# Side-chain swaps in a minibinder against an alpha/beta hydrolase fold protein

The target is an alpha/beta hydrolase fold protein.

Target sequence: MDLHYEIQGKGDPVVLLHSGGVDSRDWQFIAPQLAQTHQVITYDQRGTGKSSPRLEPVNHVEDFRRLLDSLEIDKAVLVGHSIGGQIATDFTLDNPERVTKLVLVAPGLTGFQFSPEFDRYVQAIWAAVPDVEKMLDVTLNSPVYAVHAIVNSPQRDRFYQIKHHNVLRAFEWKNFDQVWRQPPAIERLNELKSKTLFIIGTQDSEDCFRIAKFFKQVPDIRFAQIEGADHIPTLTHPQEVYHLITQFLSESQY

Starting minibinder: GLTPEEEAEKKRKFDEMMELVRQYLKSRREGYTDDDPKVKELIKQIKALVEELMEFQKKNYPGQLV

Predicted starting complex, target first:
């Protein structure tokens, strides 16, 4: 297995899937607490953190399936943040028998069409290449990538360092293409069988709230909001995220 | 959408840009700064390719950089 992972604690398995442009440090305030009652698995997605670089088009869902198989984990709770939520959603659609419960924190959605404003933001980042500090300034000052709460928090420098590391990692990649599910999950959300918790910060982006509206099609879904949180509640509101997760996990079938 | 020929040209220019970015990073690891004339030339070439690439419709923007 060429992906870096860590396992903490004992009990029923919970896998934490990090946000885009960061790594497993996304979960640094939550994983140890969950590990008091569960076996918690964190990993760095391909090309991030300490994992192998992208040498060919990345298939994040297949990478995740291989990770679970290599660890001999037949069934787990999945907790996915942003792109990690996109991975977890697609995986659950294709492997419902492998998922105990699904928790989504401001998730992406395969097939979702981002706003023109978000597209311009991404273009502005690419326009700053190769100046890593300028690329990060674009991100931290973005009106559409909702990070104002983290920028104004004690976690600003931590977030900056994680992003800085992963921008440098991305420059090592030989291929930036991604392979995602067909048909896309946006067309199949009514087929998502797992009990699902959807968590979103009240200050998150318009695109994230548009995604939340699509998730209303999921048959067994519950929504929760974190007041004052933006796109990175895992770092700015870790206790609120932790409590929502543990409350949801403690609600057995009856 | 882009024709097959336009997709191939976009891919070729993207690969060329990323190779120059890797050369830039190598120079920085060797202690050169952005004020060095060879590094300035790399930045100039990278920026030119970025401008050409932005004229193509990009698909699958790498959101993971954000």
């Amino acid at each position: 297995m060429d992906l870096h992972y860590e396992i903490q604690g004992k009990g029923d398995p919970v896998v934490l899937l990090h946000s885009g442009g960061v790594d497993s440090r996304d979960w640094q305030f939550i994983a140890p607490q969950l590990a008091q009652t569960h076996q918690v698995i964190t990993y760095d997605q391909r090309g991030t953190g300490k994992s192998s670089p992208r040498l060919e088009p990345v298939n994040h869902v297949e990478d995740f399936r291989r990770l679970l198989d290599s660890l001999e984990i037949d069934k787990a709770v999945l907790v996915g943040h942003s792109i990690g939520g996109q991975i977890a959603t697609d995986f659950t659609l294709d492997n419902p028998e492998r998922v105990t419960k699904l928790v989504l924190v401001a998730p992406g959605l395969t097939g979702f069409q981002f706003s023109p404003e978000f597209d311009r933001y991404v273009q502005a980042i690419w326009a700053a290449v190769p100046d890593v500090e300028k690329m990060l300034d674009v991100t931290l000052n973005s009106p559409v990538y909702a990070v104002h709460a983290i920028v104004n928090s004690p976690q600003r420098d931590r977030f900056y360092q994680i992003k800085h590391h992963n921008v440098l990692r991305a420059f090592e990649w030989k291929n930036f293409d991604q392979v995602w599910r067909q048909p896309p999950a946006i067309e199949r959300l009514n087929e998502l069988k797992s009990k699902t918790l959807f968590i979103i910060g009240t200050q998150d982006s318009e695109d994230c709230f548009r995604i939340a509206k699509f998730f209303k099609q999921v048959p067994d879904i519950r929504f929760a909001q974190i007041e004052g949180a933006d796109h990175i509640p895992t770092l700015t509101h870790p206790q609120e995220v932790y409590h929502l997760i543990t409350q949801f996990l403690s609600e057995s079938q009856y | 959408g882009l024709t097959p020929e336009e997709e191939a040209e976009k891919k070729r220019k993207f690969d060329e840009m990323m190779e120059l970015v890797r050369q830039y990073l190598k120079s920085r690891r060797e202690g050169y700064t952005d004020d060095d004339p060879k590094v300035k030339e790399l930045i100039k070439q990278i920026k030119a390719l970025v401008e050409e690439l932005m004229e193509f419709q990009k698909k699958n923007y790498p959101g993971q950089l954000v």

All structures are predicted, and every outcome is computed from their interfaces rather than measured.

## 1. L25F + Q64M

L25F + Q64M ranks about level with the starting design, which remains the baseline. In the binder's first helix, F25 extends leucine's contact with target F171 to V132 and L168. In the C-terminal loop, M64 gives up glutamine's hydrogen bond to target Q178 and lies against W126. The added nonpolar contact may offset the lost bond.

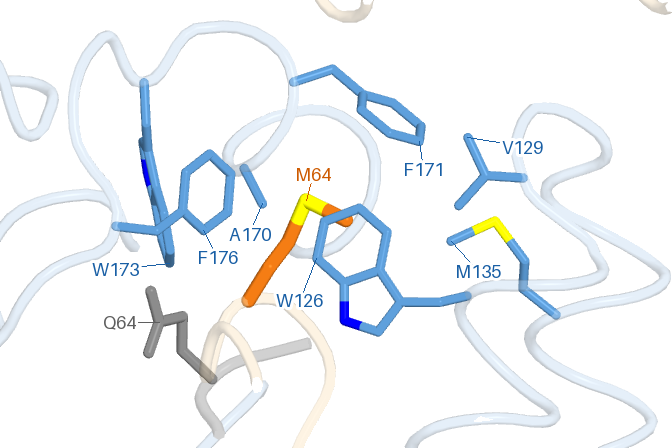
Q64M near target W126, F171 and F176, with the old side chain in gray (old binder overlaid on the new pose), the new one in orange and target residues in blue. The close-ups each come from a single predicted structure, whose polar contacts are dashed; the text goes by what most predictions agree on, which may be fewer bonds.

## 2. L25F + K47L

The predicted effect of L25F + K47L is negative, and both swaps are dropped. F25 again meets target L168 and F171. In the second helix, binder K47 hydrogen-bonds to the backbone of target A127 and V129, whereas leucine has no side-chain donor and only grazes V129. Since L25F also appeared in a neutral pair, the lost bonds are the likelier cause.

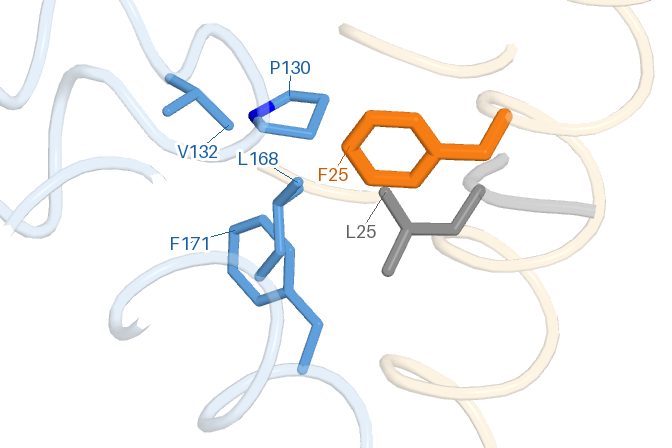
L25F beside target P130, V132, L168 and F171.

## 3. V21F

V21F ranks lower than the baseline and is discarded. The first-helix phenylalanine keeps valine's contacts with target P130 and F171 and adds V129. Binder I43 now touches target P130, but binder I46 loses V129, suggesting that the ring displaces existing packing.

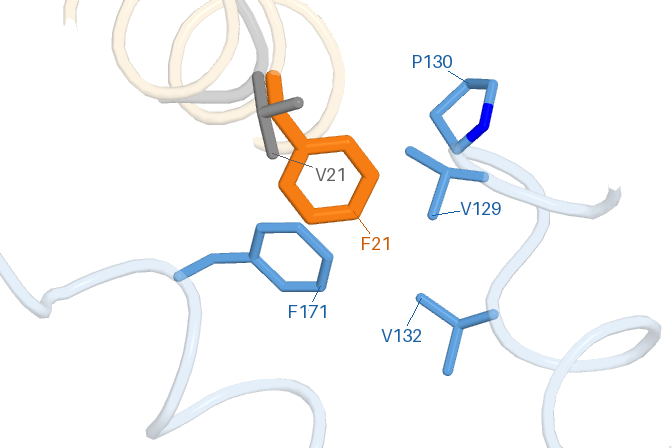
V21F among target V129, P130, V132 and F171.

## 4. V21T + Q64H

V21T + Q64H has a positive predicted effect and becomes the baseline. Threonine, close to valine in shape, preserves the contacts with target P130 and F171. H64 loses the hydrogen bond to target Q178 and only brushes F176. Meanwhile, binder R22 settles against target F171 and hydrogen-bonds to its backbone. That new bond may help, but neither swap can be credited alone.

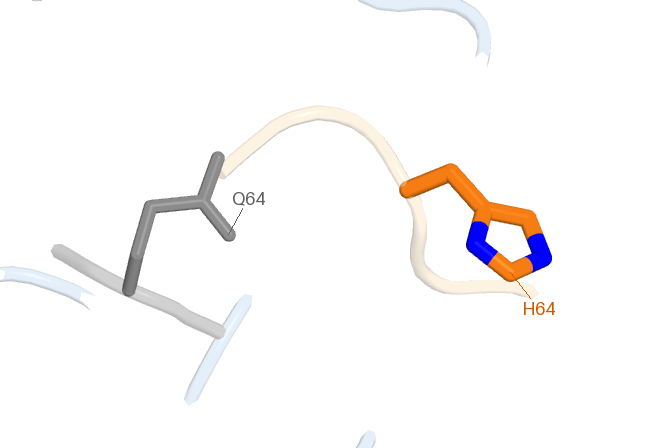
Q64H, with the old binder overlaid on the new pose and no target residue near enough to draw.

## 5. D15Y + M54R

With D15Y + M54R the rank is essentially unchanged, so the baseline stands. Where first-helix D15 scarcely reached target K174, tyrosine lies along K174, N175 and F176 and hydrogen-bonds to the F176 backbone. Binder K11 also gains a salt bridge with target D177. In the second helix, however, M54 rested against target Q123, and arginine finds no lasting partner. Gains and losses may cancel.

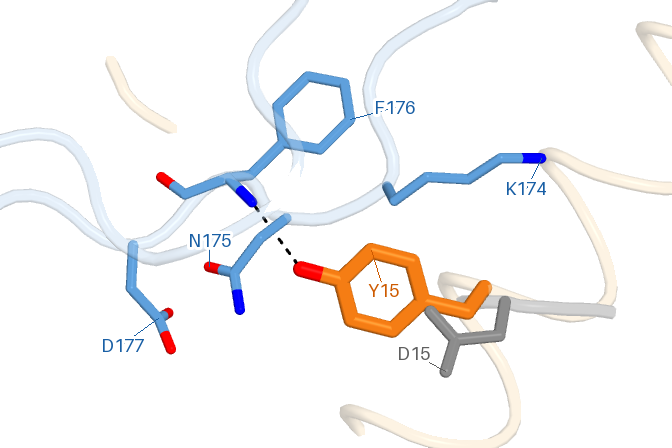
D15Y alongside target K174, N175, F176 and D177.

## 6. F14Y + L25Y

F14Y + L25Y ranks far lower and is set aside. Both first-helix tyrosines make hydrogen bonds to target backbone, Y14 at W173 and Y25 at P130 and V132. Yet position 14 loses target W126, position 25 loses L168, and binder R22 lets go of F171. Binder E7 also approaches the like-charged target D177, although binder K10 forms a salt bridge there. Accommodating the hydroxyls plausibly costs more in packing than their bonds return.

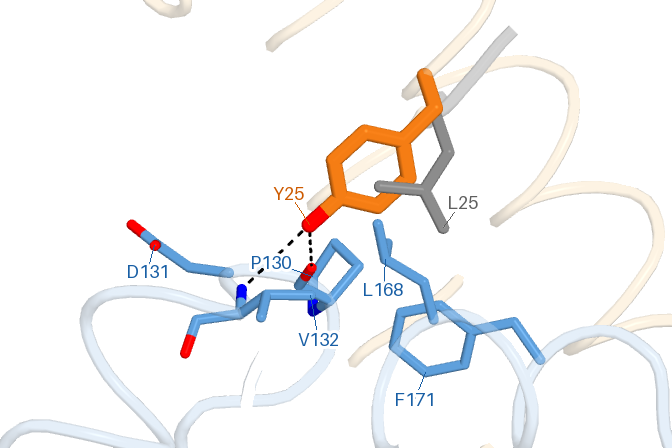
L25Y near target P130, V132, L168 and F171.

## 7. D15E

For D15E the predicted effect is negative, and aspartate stays. The longer acid loses even the faint contact with target K174, and binder D34 ends up near target D131. Repulsion between those aspartates could contribute, but the contacts explain little here.

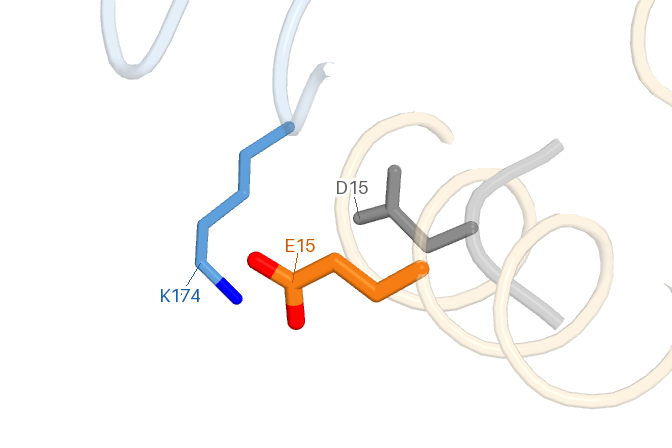
D15E near target K174.

## 8. T21V + D35E

T21V + D35E ranks below the baseline and is not kept. Valine touches target P130 and F171 just as threonine does, and binder loop position 35 has no stable target contact with either acid. Binder L65 even gains target M135. The contacts do not explain the decline, and the accompanying D35E prevents assigning it to the loss of threonine.

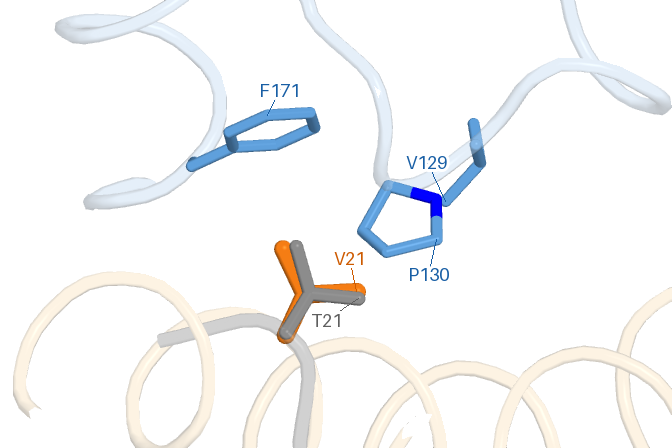
T21V beside target V129, P130 and F171.

## 9. Y24W + I46L

The pair Y24W + I46L ranks lower, leaving the baseline in place. First-helix W24 adds target F171 to its contact with P130, while second-helix L46 keeps P130 but loses V129. Binder T21 slides from target P130 to V129, and binder R22 leaves F171 to bond with the W173 backbone. The altered shapes seem to disturb a close fit, despite a salt bridge gained between binder K11 and target D177.

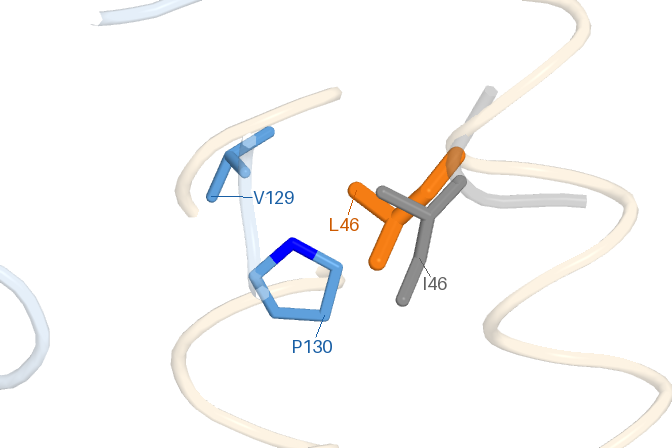
I46L next to target V129 and P130.

## 10. Q57L

Q57L has a large positive predicted effect and is carried forward as the baseline. Glutamine at this second-helix position had no consistent target contact, whereas leucine rests against target W126. Binder Y61 gains a backbone hydrogen bond to W126 and a contact with target F176, and binder K11 pairs with target D177. A nonpolar side chain suits the broad indole ring, and covering it probably helps seat the neighboring binder loop.

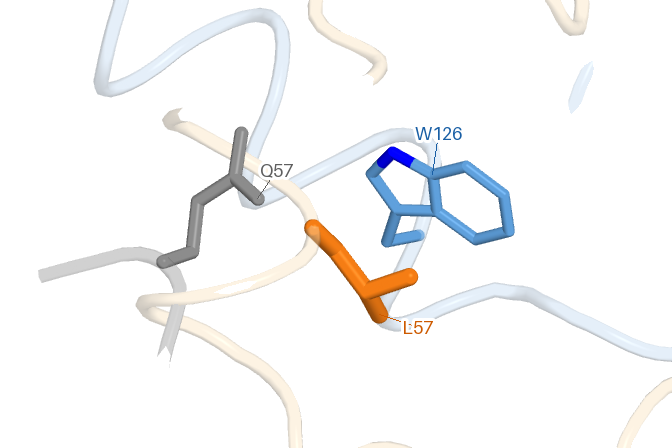
Q57L beside target W126, with the old binder overlaid on the new pose.

## 11. R22K + V50M

R22K + V50M ranks much lower, and neither swap is retained. In the first helix, lysine loses arginine's contact with target F171 and the hydrogen bond to its backbone, yet remains near the like-charged target K174. In the second helix, M50 keeps target W126 and adds V129. Losing the guanidinium group's interactions is a plausible cause, though the bulkier methionine may also fit poorly.

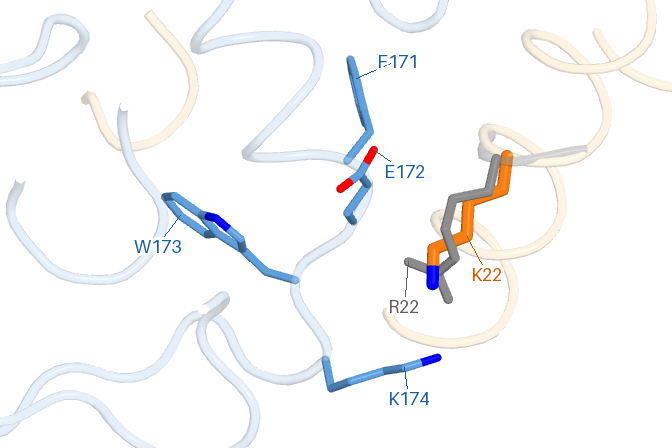
R22K near target F171, W173 and K174.

## 12. K58V + V66M

K58V + V66M ranks higher and replaces the baseline. In the second helix, valine gives up lysine's hydrogen bond to target Q123 but fits against D119, V122 and Q123. The binder's terminal residue moves from target I125, M135, T139 and V167 to the aromatic F118, Y121 and Y145, and its backbone hydrogen-bonds to target K163. Binder L65 loses target I125. Better nonpolar packing at either site could account for the gain.

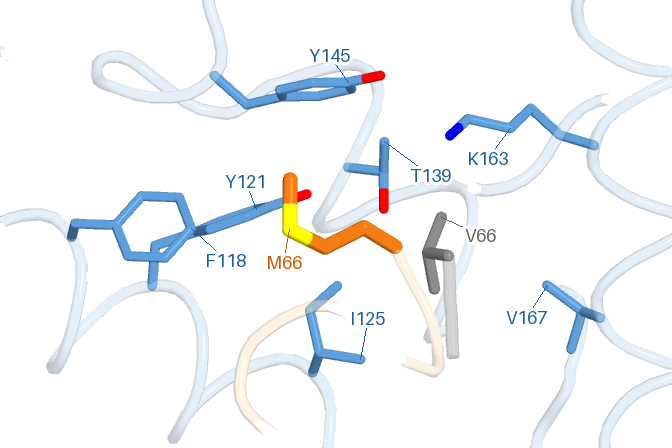
V66M among target F118, Y121, I125, Y145 and K163.

## 13. M17L + L57G

The predicted effect of M17L + L57G is strongly negative, so the baseline holds. Binder M17 and L57 both lay against target W126, but first-helix L17 hardly reaches it and G57 has no side chain to offer. The pose shifts, binder K11 loses target D177, and binder V58 loses D119 and Q123. Uncovering W126 is the likely problem, consistent with step 10, and glycine may also weaken the helix.

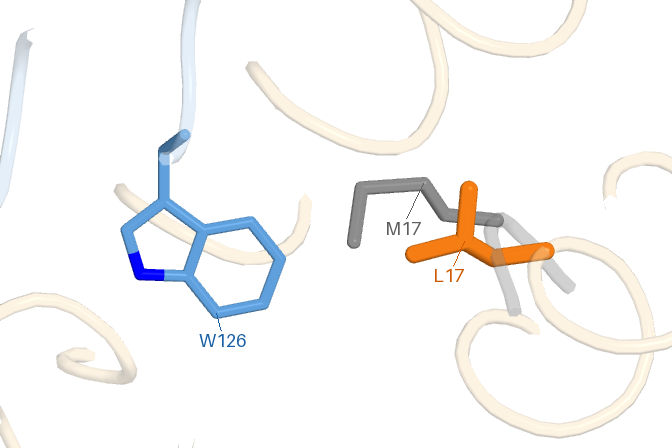
M17L beside target W126.

## 14. L65F + M66V

L65F + M66V makes no appreciable difference to the rank and is not adopted. In the binder's tail, F65 keeps leucine's contacts with target W126, M135 and F176 and adds I125, V167, A170 and F171. V66 retains methionine's aromatic partners and the backbone bond to target K163, so these do not require methionine. The wider contact brings no net gain in this pairing.

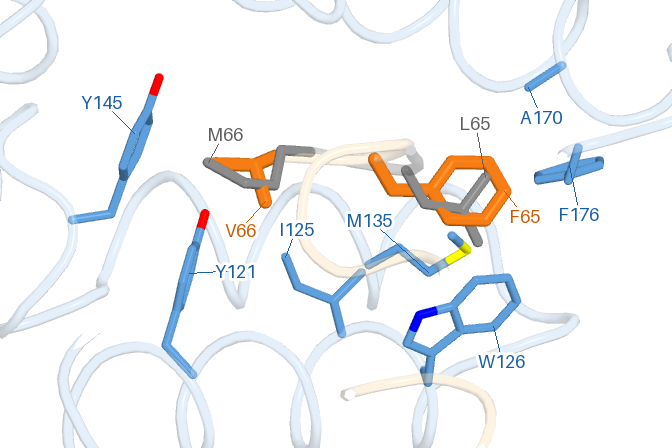
L65F + M66V among target Y121, I125, W126, M135, Y145 and F176.

## 15. I43V

The predicted effect of I43V is neutral, and the baseline keeps isoleucine. Either side chain at this second-helix position only skims target P130, while binder V50 picks up target V129. The methyl group removed at the interface edge appears to matter little.

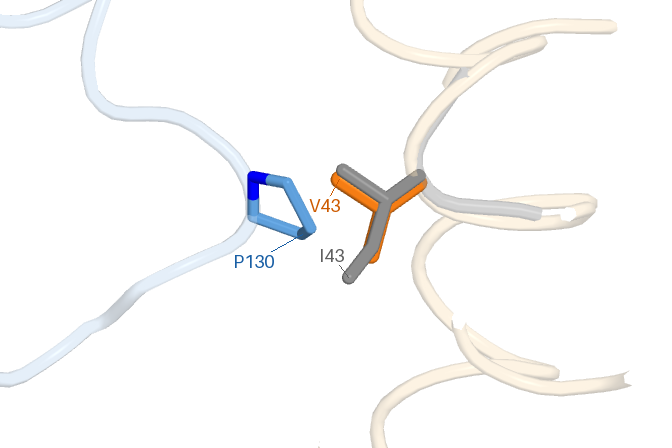
I43V near target P130.

## 16. M54P

M54P ranks lower and is left out. Methionine spans target Q123, W126 and A127, whereas proline reaches only Q123. Further along the binder, Y61 loses its packing against target W126, P62 loses V122 and L65 loses F176. Proline lacks the amide hydrogen a helix needs, so it may distort the second helix and unseat the loop that follows.

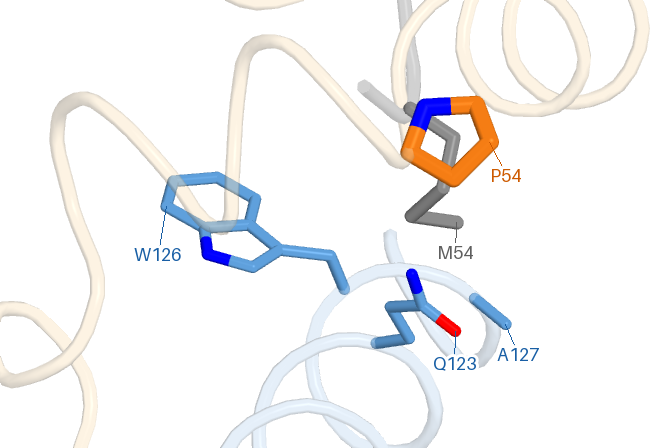
M54P beside target Q123, W126 and A127.

## What the predictions favor

The best design comes from step 12. It carries V21T + Q64H + Q57L + K58V + V66M and ranks far higher than the start, with a confidently predicted interface.

Final minibinder: GLTPEEEAEKKRKFDEMMELTRQYLKSRREGYTDDDPKVKELIKQIKALVEELMEFLVKNYPGHLM

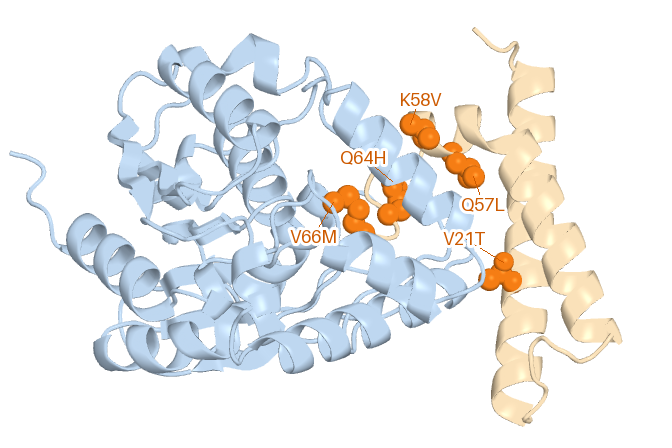
The whole final complex, with the target pale blue, the binder pale orange and side chains changed from the start as orange spheres.

The predictions favor nonpolar cover for target W126, supplied by binder F14, M17, V50, M54, L57, Y61 and L65. Leucine at 57 has the clearest support, since it alone produces a large predicted gain. Around target V129, P130 and F171, the favored arrangement is a compact binder residue at 21, here threonine, with M18, Y24, L25 and I46 completing the packing.

Polar contacts add to this core. Binder R22 hydrogen-bonds to the backbone of target F171, binder K47 to that of A127 and V129, and binder K11 forms a salt bridge with target D177. Toward the C-terminus, the predictions favor nonpolar residues at binder 58, 65 and 66, with V58 against target V122 and M66 against F118, Y121 and Y145. Binder H64 lies against target W173, F176 and Q178 in the final model.

The single swaps to avoid are phenylalanine at binder 21, glutamate at 15 and proline at 54. On the weaker evidence of paired swaps, the predictions also disfavor replacing R22 or K47, placing tyrosines at 14 and 25, reshaping 24 and 46, and withdrawing 17 and 57 from target W126. Extra contacts often bring no predicted gain here, especially when they displace existing packing.